The target is a DUF7053 domain-containing protein from Fusarium.

Target sequence: MRSKHRVLVTAPIPSLVPPEVVLAHIQTFTPLLKHNAVFTSFSEIPPDTARVHSEPFFGPPNSSVRSFLCFQRLELVAGLTQDEYWPITFLKIHNGVRARVDARASVTVWIECLVRQAQDPGTPSSSGTSSGSGTPSSSGTLTDEWELFEEVVVEAHGLLMPFVSRMTEVAHRGICQRIMDDIIESRKSGKAV

Starting minibinder sequence: EIIKFTFDELWKLFQRGFGHGFTKGETRKEFKKLYKSMDPDERFRFAFYIYVYERDNDDDDDD

Predicted starting complex, target first:
């Protein structure tokens, strides 16, 4: 008995940060690993081309494919630990990246991370910052609202799913905001992103 | 001191963490099949996942 669980994470892209800068950053792939909350380290490995060709999520052949081996330290109590590894394969798509993880105990994870215009414009997002002085210059004047978005789908045995889904949420919680914080900090210091 | 989780140890952990929503007889049979399909490292990972789940249940899981 297998089931699926879906995790959604998002963070706004400030108007001072060009969306194409964010896109180029996530398309190096390693920000998605660096800011994952459970990996202790990662290293690049050769991709499994047979697995890549057999995965419909990856679409037709794509020269941007890269694979990594990620490590997670499992610790129950001090001194009782086990290191686990997670192979992950990424590729670029036009507005983001896609990835797949094949974990032990038949756990599979599909990840899509996108730079996109916000799906929920919210209420009248452009009514100015505060309402208290004068007539707002325009209610429809809009800035482009862009967001960094991640969707994670995990599939596992039904008895494992409550625990696997919680771990997936922990690993990805806040990941988009941490990526954005890193980009913003880089730009303040004058580093190229 | 290598620690291996026996079926009874993992079953007790599972019951404590999540077993209240399942009928005991059918769930135990399915859990035993799952346990037997795992190697010792996978059983350790399962115990770890249960441990994390219990720790994070303090996060008020009302969402």
């Amino acid at each position: 008995m297998r089931s699926k669980h879906r995790v959604l994470v998002t963070a706004p892209i400030p108007s001072l940060v060009p969306p194409e800068v964010v896109l180029a950053h996530i398309q190096t792939f390693t920000p998605l690993l660096k800011h994952n909350a459970v990996f202790t380290s990662f290293s690049e490995i050769p991709p499994d081309t047979a697995r890549v060709h057999s995965e419909p999520f990856f679409g037709p052949p794509n020269s941007s494919v890269r694979s990594f081996l990620c490590f997670q330290r499992l610790e129950l109590v001090a001194g009782l630990t086990q290191d686990e590894y997670w192979p992950i394969t990424f590729l670029k798509i036009h507005n983001g990246v896609r990835a797949r993880v094949d974990a032990r105990a038949s756990v599979t994870v599909w990840i899509e991370c996108l730079v996109r215009q916000a799906q929920d414009p919210g209420t009248p997002s452009s009514s100015g910052t505060s309402s208290g002085s004068g007539t707002p210059s325009s209610s429809g004047t809009l800035t482009d609202e862009w967001e960094l978005f991640e969707e994670v789908v995990v599939e596992a045995h039904g008895l494992l799913m409550p625990f696997v889904s919680r771990m997936t949420e922990v690993a990805h919680r806040g990941i988009c905001q941490r990526i954005m914080d890193d980009i913003i900090e880089s730009r303040k210091s004058g580093k190229a992103v | 001191e290598i620690i291996k989780f026996t079926f009874d140890e993992l079953w007790k952990l599972f019951q404590r963490g999540f077993g209240h929503g399942f009928t005991k007889g059918e769930t135990r049979k399915e859990f035993k099949k799952l346990y037997k399909s795992m190697d010792p490292d996978e059983r350790f990972r399962f115990a770890f996942y249960i441990y994390v789940y219990e720790r994070d249940n303090d996060d008020d899981d009302d969402d």

Every structure and every effect on binding described here is predicted by computation, not measured.

The first trial, E42L, is predicted to destabilize the complex severely. In helix 3 of the binder, E42 rests against target R104 and A105 and hydrogen bonds to the A105 backbone. Leucine has neither a charge to complement arginine nor a polar tip, which may explain why the variant finds no reliable binding position.

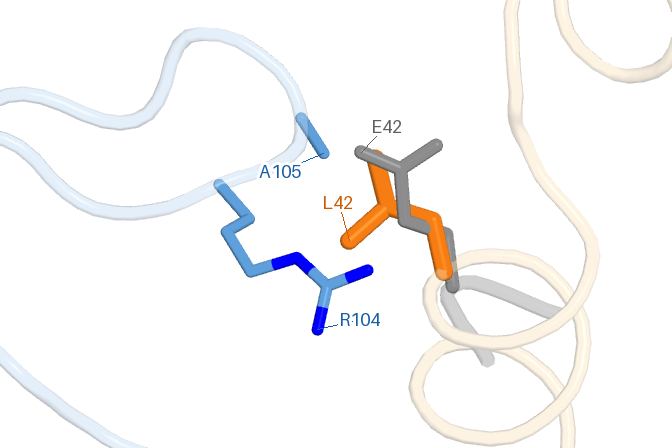
E42L near target R104 and A105, with the old side chain in gray, the new one in orange and target residues in blue. The close-ups each come from a single predicted structure, whose polar contacts are dashed; the text counts only contacts that most of the models share.

With F46Y, predicted binding is reduced. Binder F46, also in helix 3, nestles against target L160 and F163. The variant's placement is uncertain, but the added hydroxyl probably suits these oily neighbors poorly.

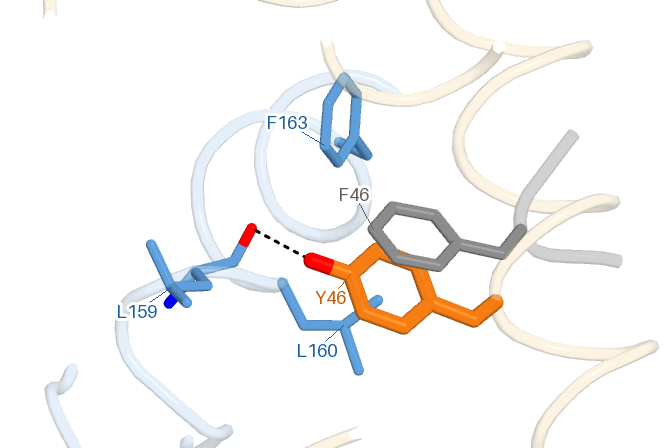
F46Y beside target L159, L160 and F163.

F31I/F48N is expected to be a much weaker binder. F31 in binder helix 2 touches target L159, while F48 in helix 3 spans target L74, E75, L76 and M167. No dependable complex emerges. Replacing that broad ring with a small amide looks costly, although the two mutations cannot be judged separately.

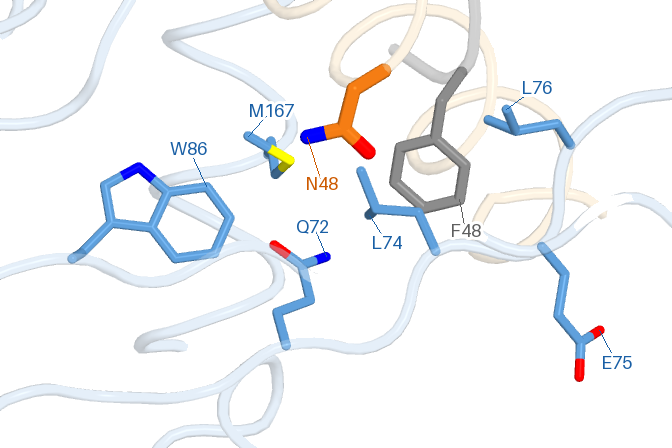
F48N among target L74, E75, L76 and M167.

F14Y leaves predicted binding essentially unchanged. In binder helix 1, tyrosine keeps the phenylalanine's contacts with target L159 and F163 and adds a hydrogen bond to the L159 backbone. Elsewhere, binder R45 and F48 gain contacts, while binder L34 loses target L160 and binder D41 loses target Q82. These shifts may cancel out, and the mutation is not kept.

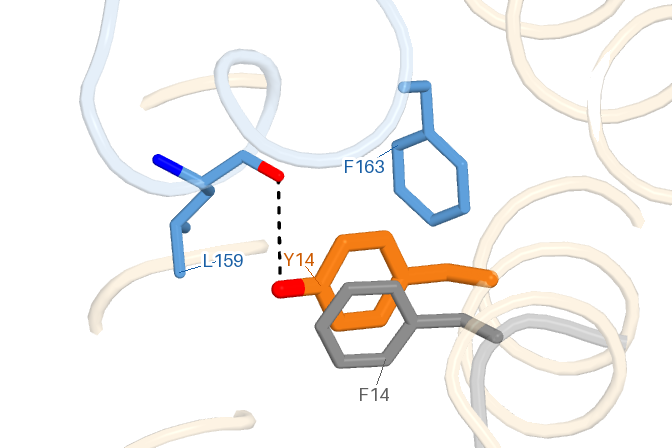
F14Y next to target L159 and F163.

For E42I/A47G/F48G, predicted affinity decreases sharply, and the binder has no settled position. Binder A47 only grazes target L76, but the other mutations remove the polar group at 42 and the ring at 48. Two glycines may also loosen helix 3, so several causes are plausible.

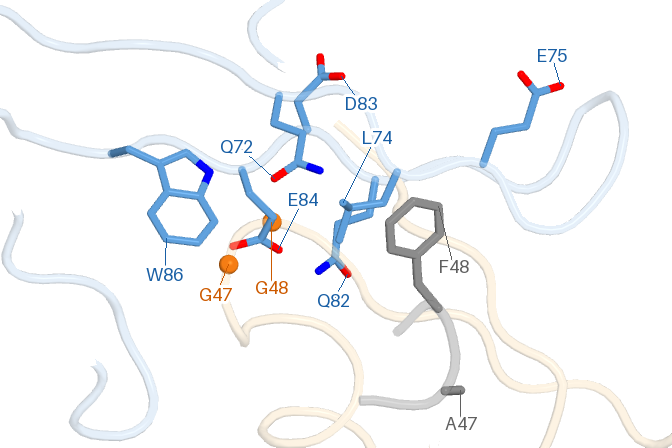
F48G and A47G, overlaid on the earlier design's pose, near target Q72, L74, E75 and Q82.

F31L/D41K is predicted to destabilize the complex. Binder F31 contacts target L159, and binder D41 lies against target Q82, with a backbone hydrogen bond between them. Lysine could be repelled by nearby target R104, or leucine could cover L159 less well. Without a trustworthy model of the complex, both remain guesses.

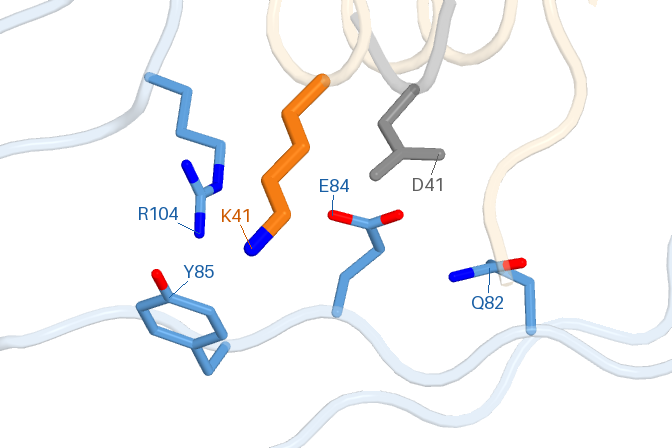
D41K near target Q82, E84 and R104.

L34M/M38V/D59E is expected to bind far more weakly. L34 in binder helix 2 sits against target H157 and L160, M38 in the following loop brushes L160, and D59 has no lasting target contact. The variant cannot be placed reliably. A disturbed fit around L160 is one possible cause, but no mutation is isolated.

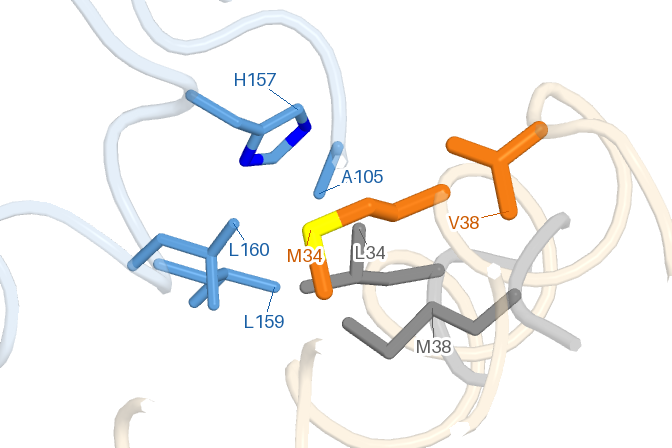
L34M and M38V around target H157, L159 and L160.

With R55K, predicted binding is improved. Neither arginine nor lysine at this helix 3 position makes steady contact with the target, but the neighboring binder residue D56 gains a salt bridge to target R173. The benefit therefore seems indirect, perhaps because lysine competes less for the aspartate. This variant becomes the best design so far.

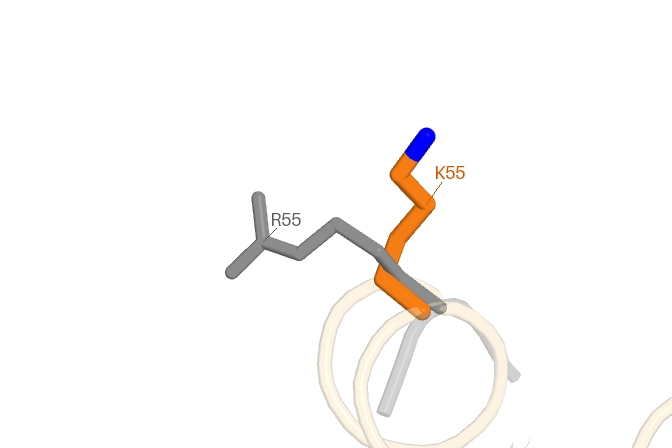
R55K, with no target residue close enough to be drawn.

On that background, E42S decreases predicted affinity. Serine keeps the hydrogen bond to the target A105 backbone but no longer reaches target R104. Binder F48 and Y49 gain contacts, while binder F5, L34 and D41 lose some. Serine's loss is milder than leucine's was, suggesting that polarity helps at 42 and that glutamate's length and charge add something more.

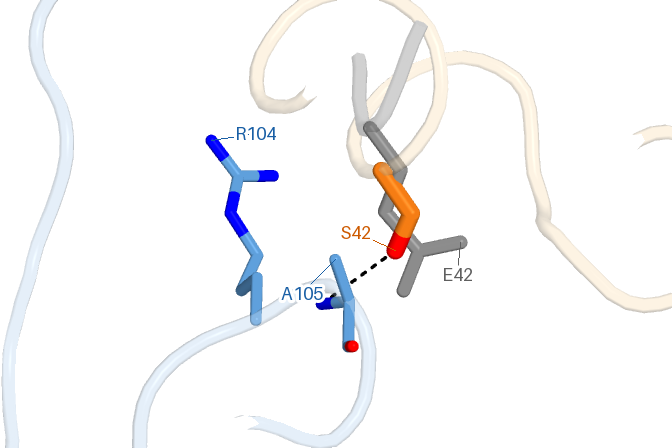
E42S beside target R104 and A105.

E30M/D41V/F46L is predicted to destabilize the complex greatly. In the best design so far, binder E30 hydrogen bonds to target H157, binder D41 forms a salt bridge with target R104, and binder F46 covers target L160 and F163. The mutations remove both carboxylates and shrink the hydrophobic side chain. Any of these changes could contribute to the lack of a well-defined complex.

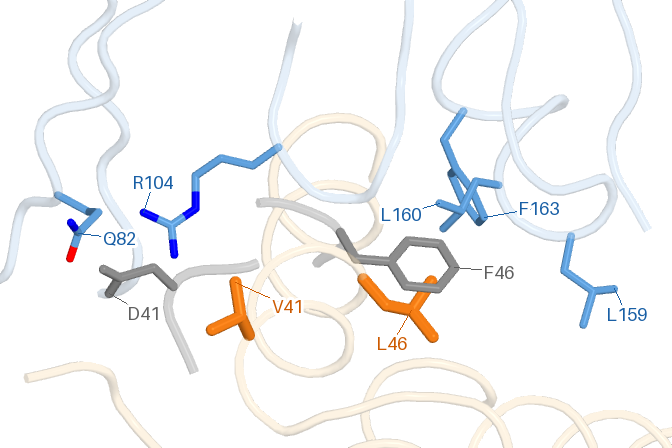
F46L and D41V near target Q82, R104, L160 and F163.

With F31L/L34R, predicted binding is strongly reduced, and the binder's position is again unresolved. These helix 2 residues normally meet target H157, L159 and L160. Arginine would bring a charge into a largely nonpolar patch, though F31L may share the responsibility, since it also appeared in an earlier variant with weaker predicted binding.

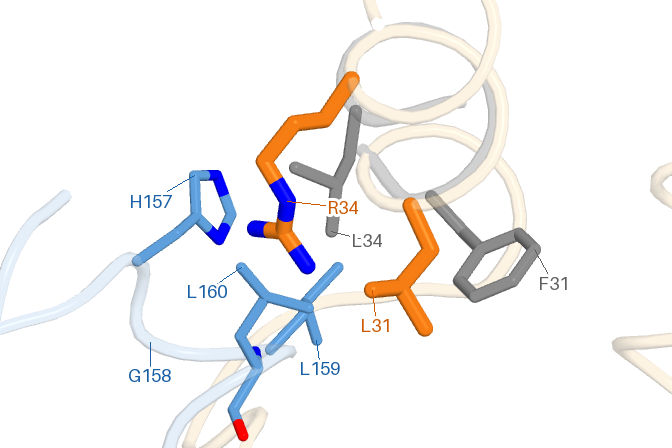
L34R and F31L, overlaid on the earlier design's pose, beside target H157, L159 and L160.

G17A/T27V/R45Q is predicted to stabilize the complex. In binder helix 1, alanine reaches target F163 where glycine had no steady contact, and alanine generally favors helices too. V27 in binder helix 2, like the threonine before it, only skims target L159. Binder Q45 keeps the contact with target L74 but gives up arginine's contact with target W86 and its salt bridge to target E84. Binder M38 also settles onto target L160. Better hydrophobic packing may outweigh the lost salt bridge, but no single mutation can be credited. All three join R55K in the best design so far.

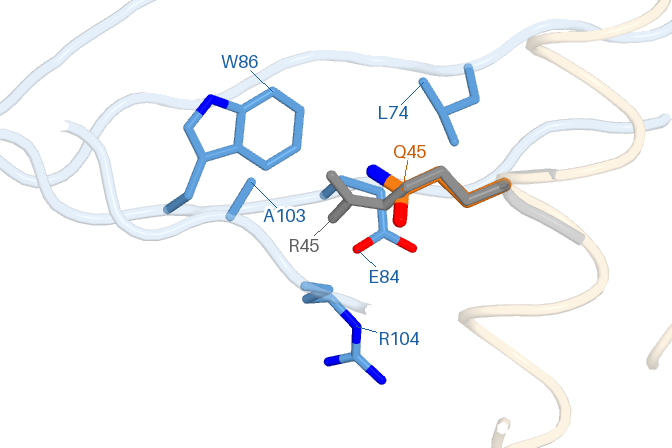
R45Q near target L74, E84 and W86.

For F18L/Y49S, predicted affinity increases. Leucine in binder helix 1 preserves the contacts with target P162 and F163. Serine in binder helix 3 still touches target F163 and M167 but loses target V164. The contacts alone do not explain the gain, although smaller side chains might let the binder sit more comfortably against this target helix. Both mutations are carried forward.

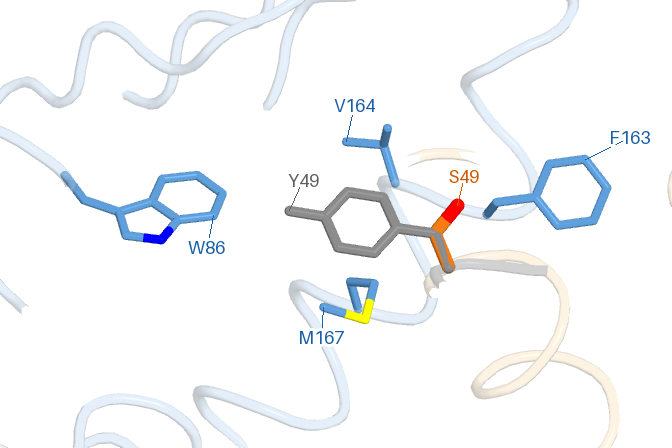
Y49S near target F163, V164 and M167.

F14Y/Y53W is expected to be a much weaker binder than this new best design. Binder F14 lies against target L159 and F163, and Y53 in binder helix 3 against target P162, F163 and R166. Both mutations add bulk around F163, so crowding may be why no convincing complex forms.

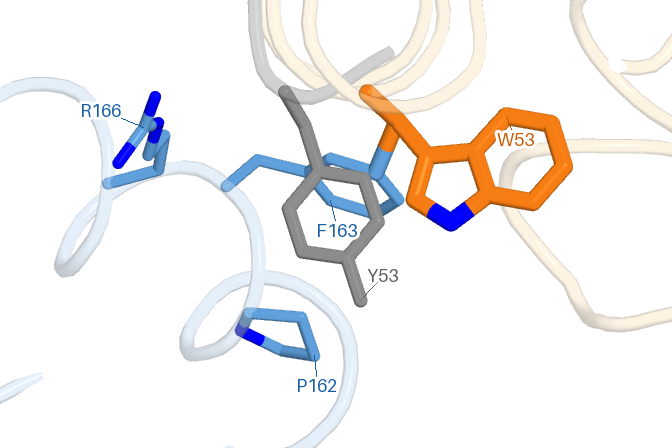
Y53W beside target P162, F163 and R166.

F14Y/S49Y/Y53W likewise causes a large decrease in predicted affinity. It repeats the previous pair and restores the original tyrosine at binder position 49, facing target F163 and M167. The binder's placement stays uncertain, so returning that ring does not rescue the pair.

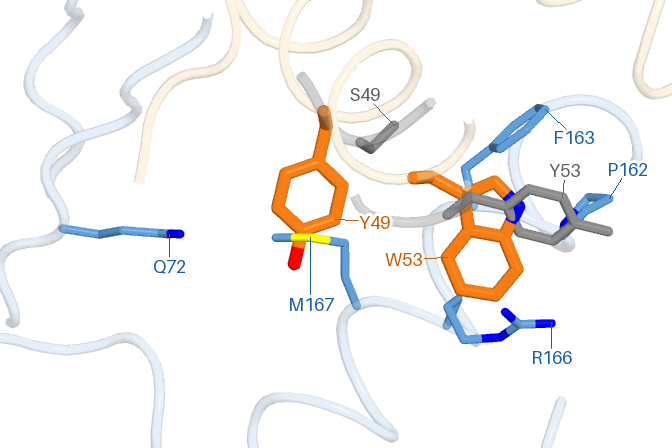
S49Y and Y53W, overlaid on the earlier design's pose, near target P162, F163, R166 and M167.

With F14Y/D61I, predicted binding is greatly reduced, with no reliable arrangement of the two proteins. D61, in the binder's acidic tail, has no steady target contact, and F14Y was neutral in the starting design. The contacts offer no clear explanation. The mutations since adopted at binder positions 17 and 18 may leave less room for tyrosine, or the tail's charge may matter indirectly.

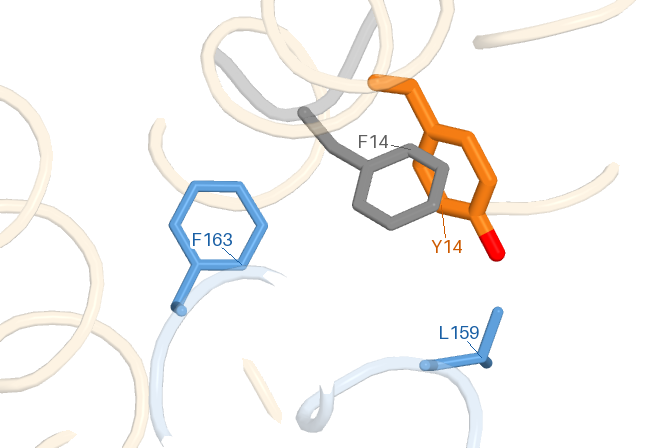
F14Y against target L159 and F163.

Y53S is predicted to destabilize the complex substantially. Serine still touches target R166 but loses the ring's contacts with target P162 and F163. Binder M38 and Q45 also lose target L160 and L74, respectively, and a salt bridge gained between binder D41 and target R104 does not compensate. This single mutation suggests that the tyrosine is an important anchor.

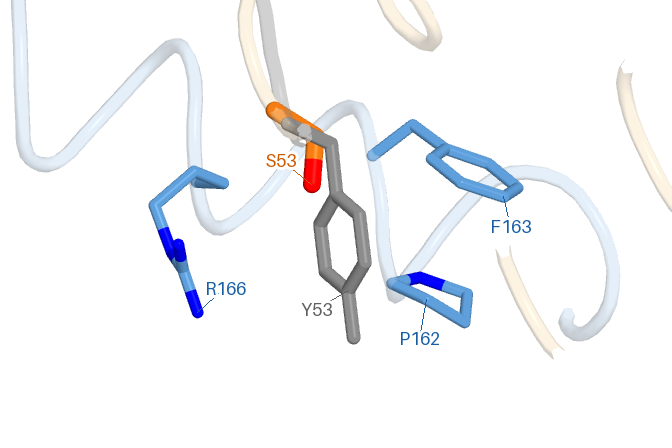
Y53S near target P162, F163 and R166.

F48I/Y53W is expected to bind much more weakly. Binder I48 keeps target L74 and L76 and gains Q82, but loses E75 and M167. Binder W53 retains target F163 and R166, trading its packing against P162 for a hydrogen bond to that residue's backbone. Binder D60 gains a salt bridge to target R166, while binder F5, D39 and D41 lose their respective links to target L76, R104 and Q82. The new polar interactions apparently cannot offset the altered fit, though neither mutation is tested alone.

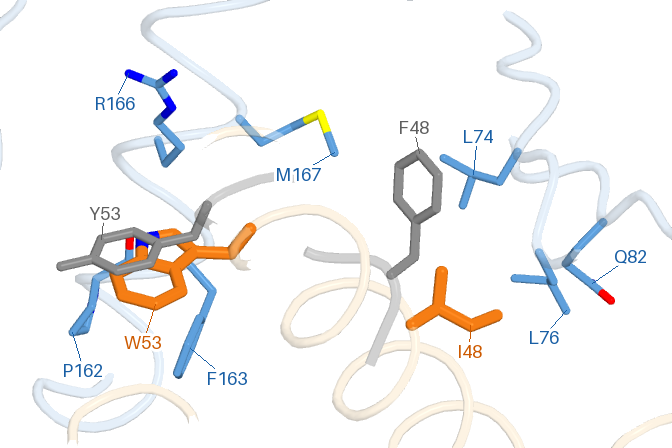
F48I and Y53W among target L74, L76, Q82, P162, F163, R166 and M167.

The best design overall carries G17A/F18L/T27V/R45Q/Y49S/R55K. It is expected to be a much stronger binder than the starting design, and its interface is modelled with confidence.

Final sequence: EIIKFTFDELWKLFQRALGHGFTKGEVRKEFKKLYKSMDPDERFQFAFSIYVYEKDNDDDDDD

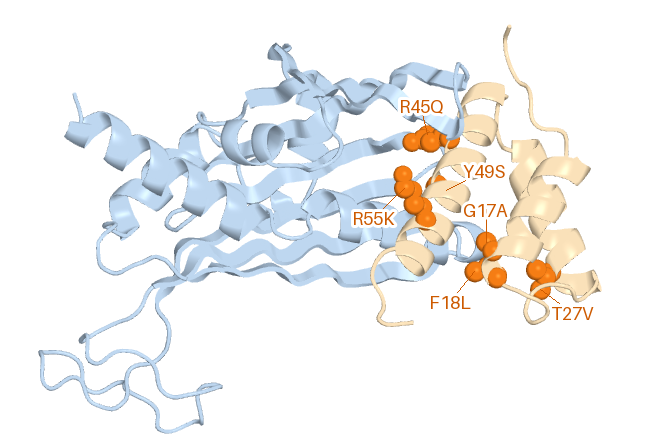
The final complex, with the target in pale blue, the binder in pale orange and side chains that differ from the start as orange spheres.

The predictions favor a binder that covers two neighboring hydrophobic surfaces. On the target helix bearing L159, L160, P162 and F163, they favor phenylalanines at binder positions 14, 31 and 46, leucine at 34 and tyrosine at 53. On the strands bearing target L74 and L76, binder F44 and F48 provide the main cover, with F48 also reaching target M167. Single mutations support F46 and Y53 most directly, whereas the case for F31, L34 and F48 rests on combinations, and F44 is untested. Modest side chains are favored at binder positions 17, 18 and 49, where the best design has alanine, leucine and serine.

Around this core, the predictions favor acidic binder residues: D39 and E42 near target R104, D41 by target Q82, E30 by target H157, and D56 by target R166 and R173. Lysine is preferred to arginine at binder position 55, and the salt bridge from position 45 appears dispensable. The changes to avoid are making position 42 hydrophobic, adding a hydroxyl at 46 and shrinking 53 to serine. Removing the ring at 48 or enlarging those at 14 and 53 also looks risky, and an extra hydrogen bond is no assurance of better predicted binding.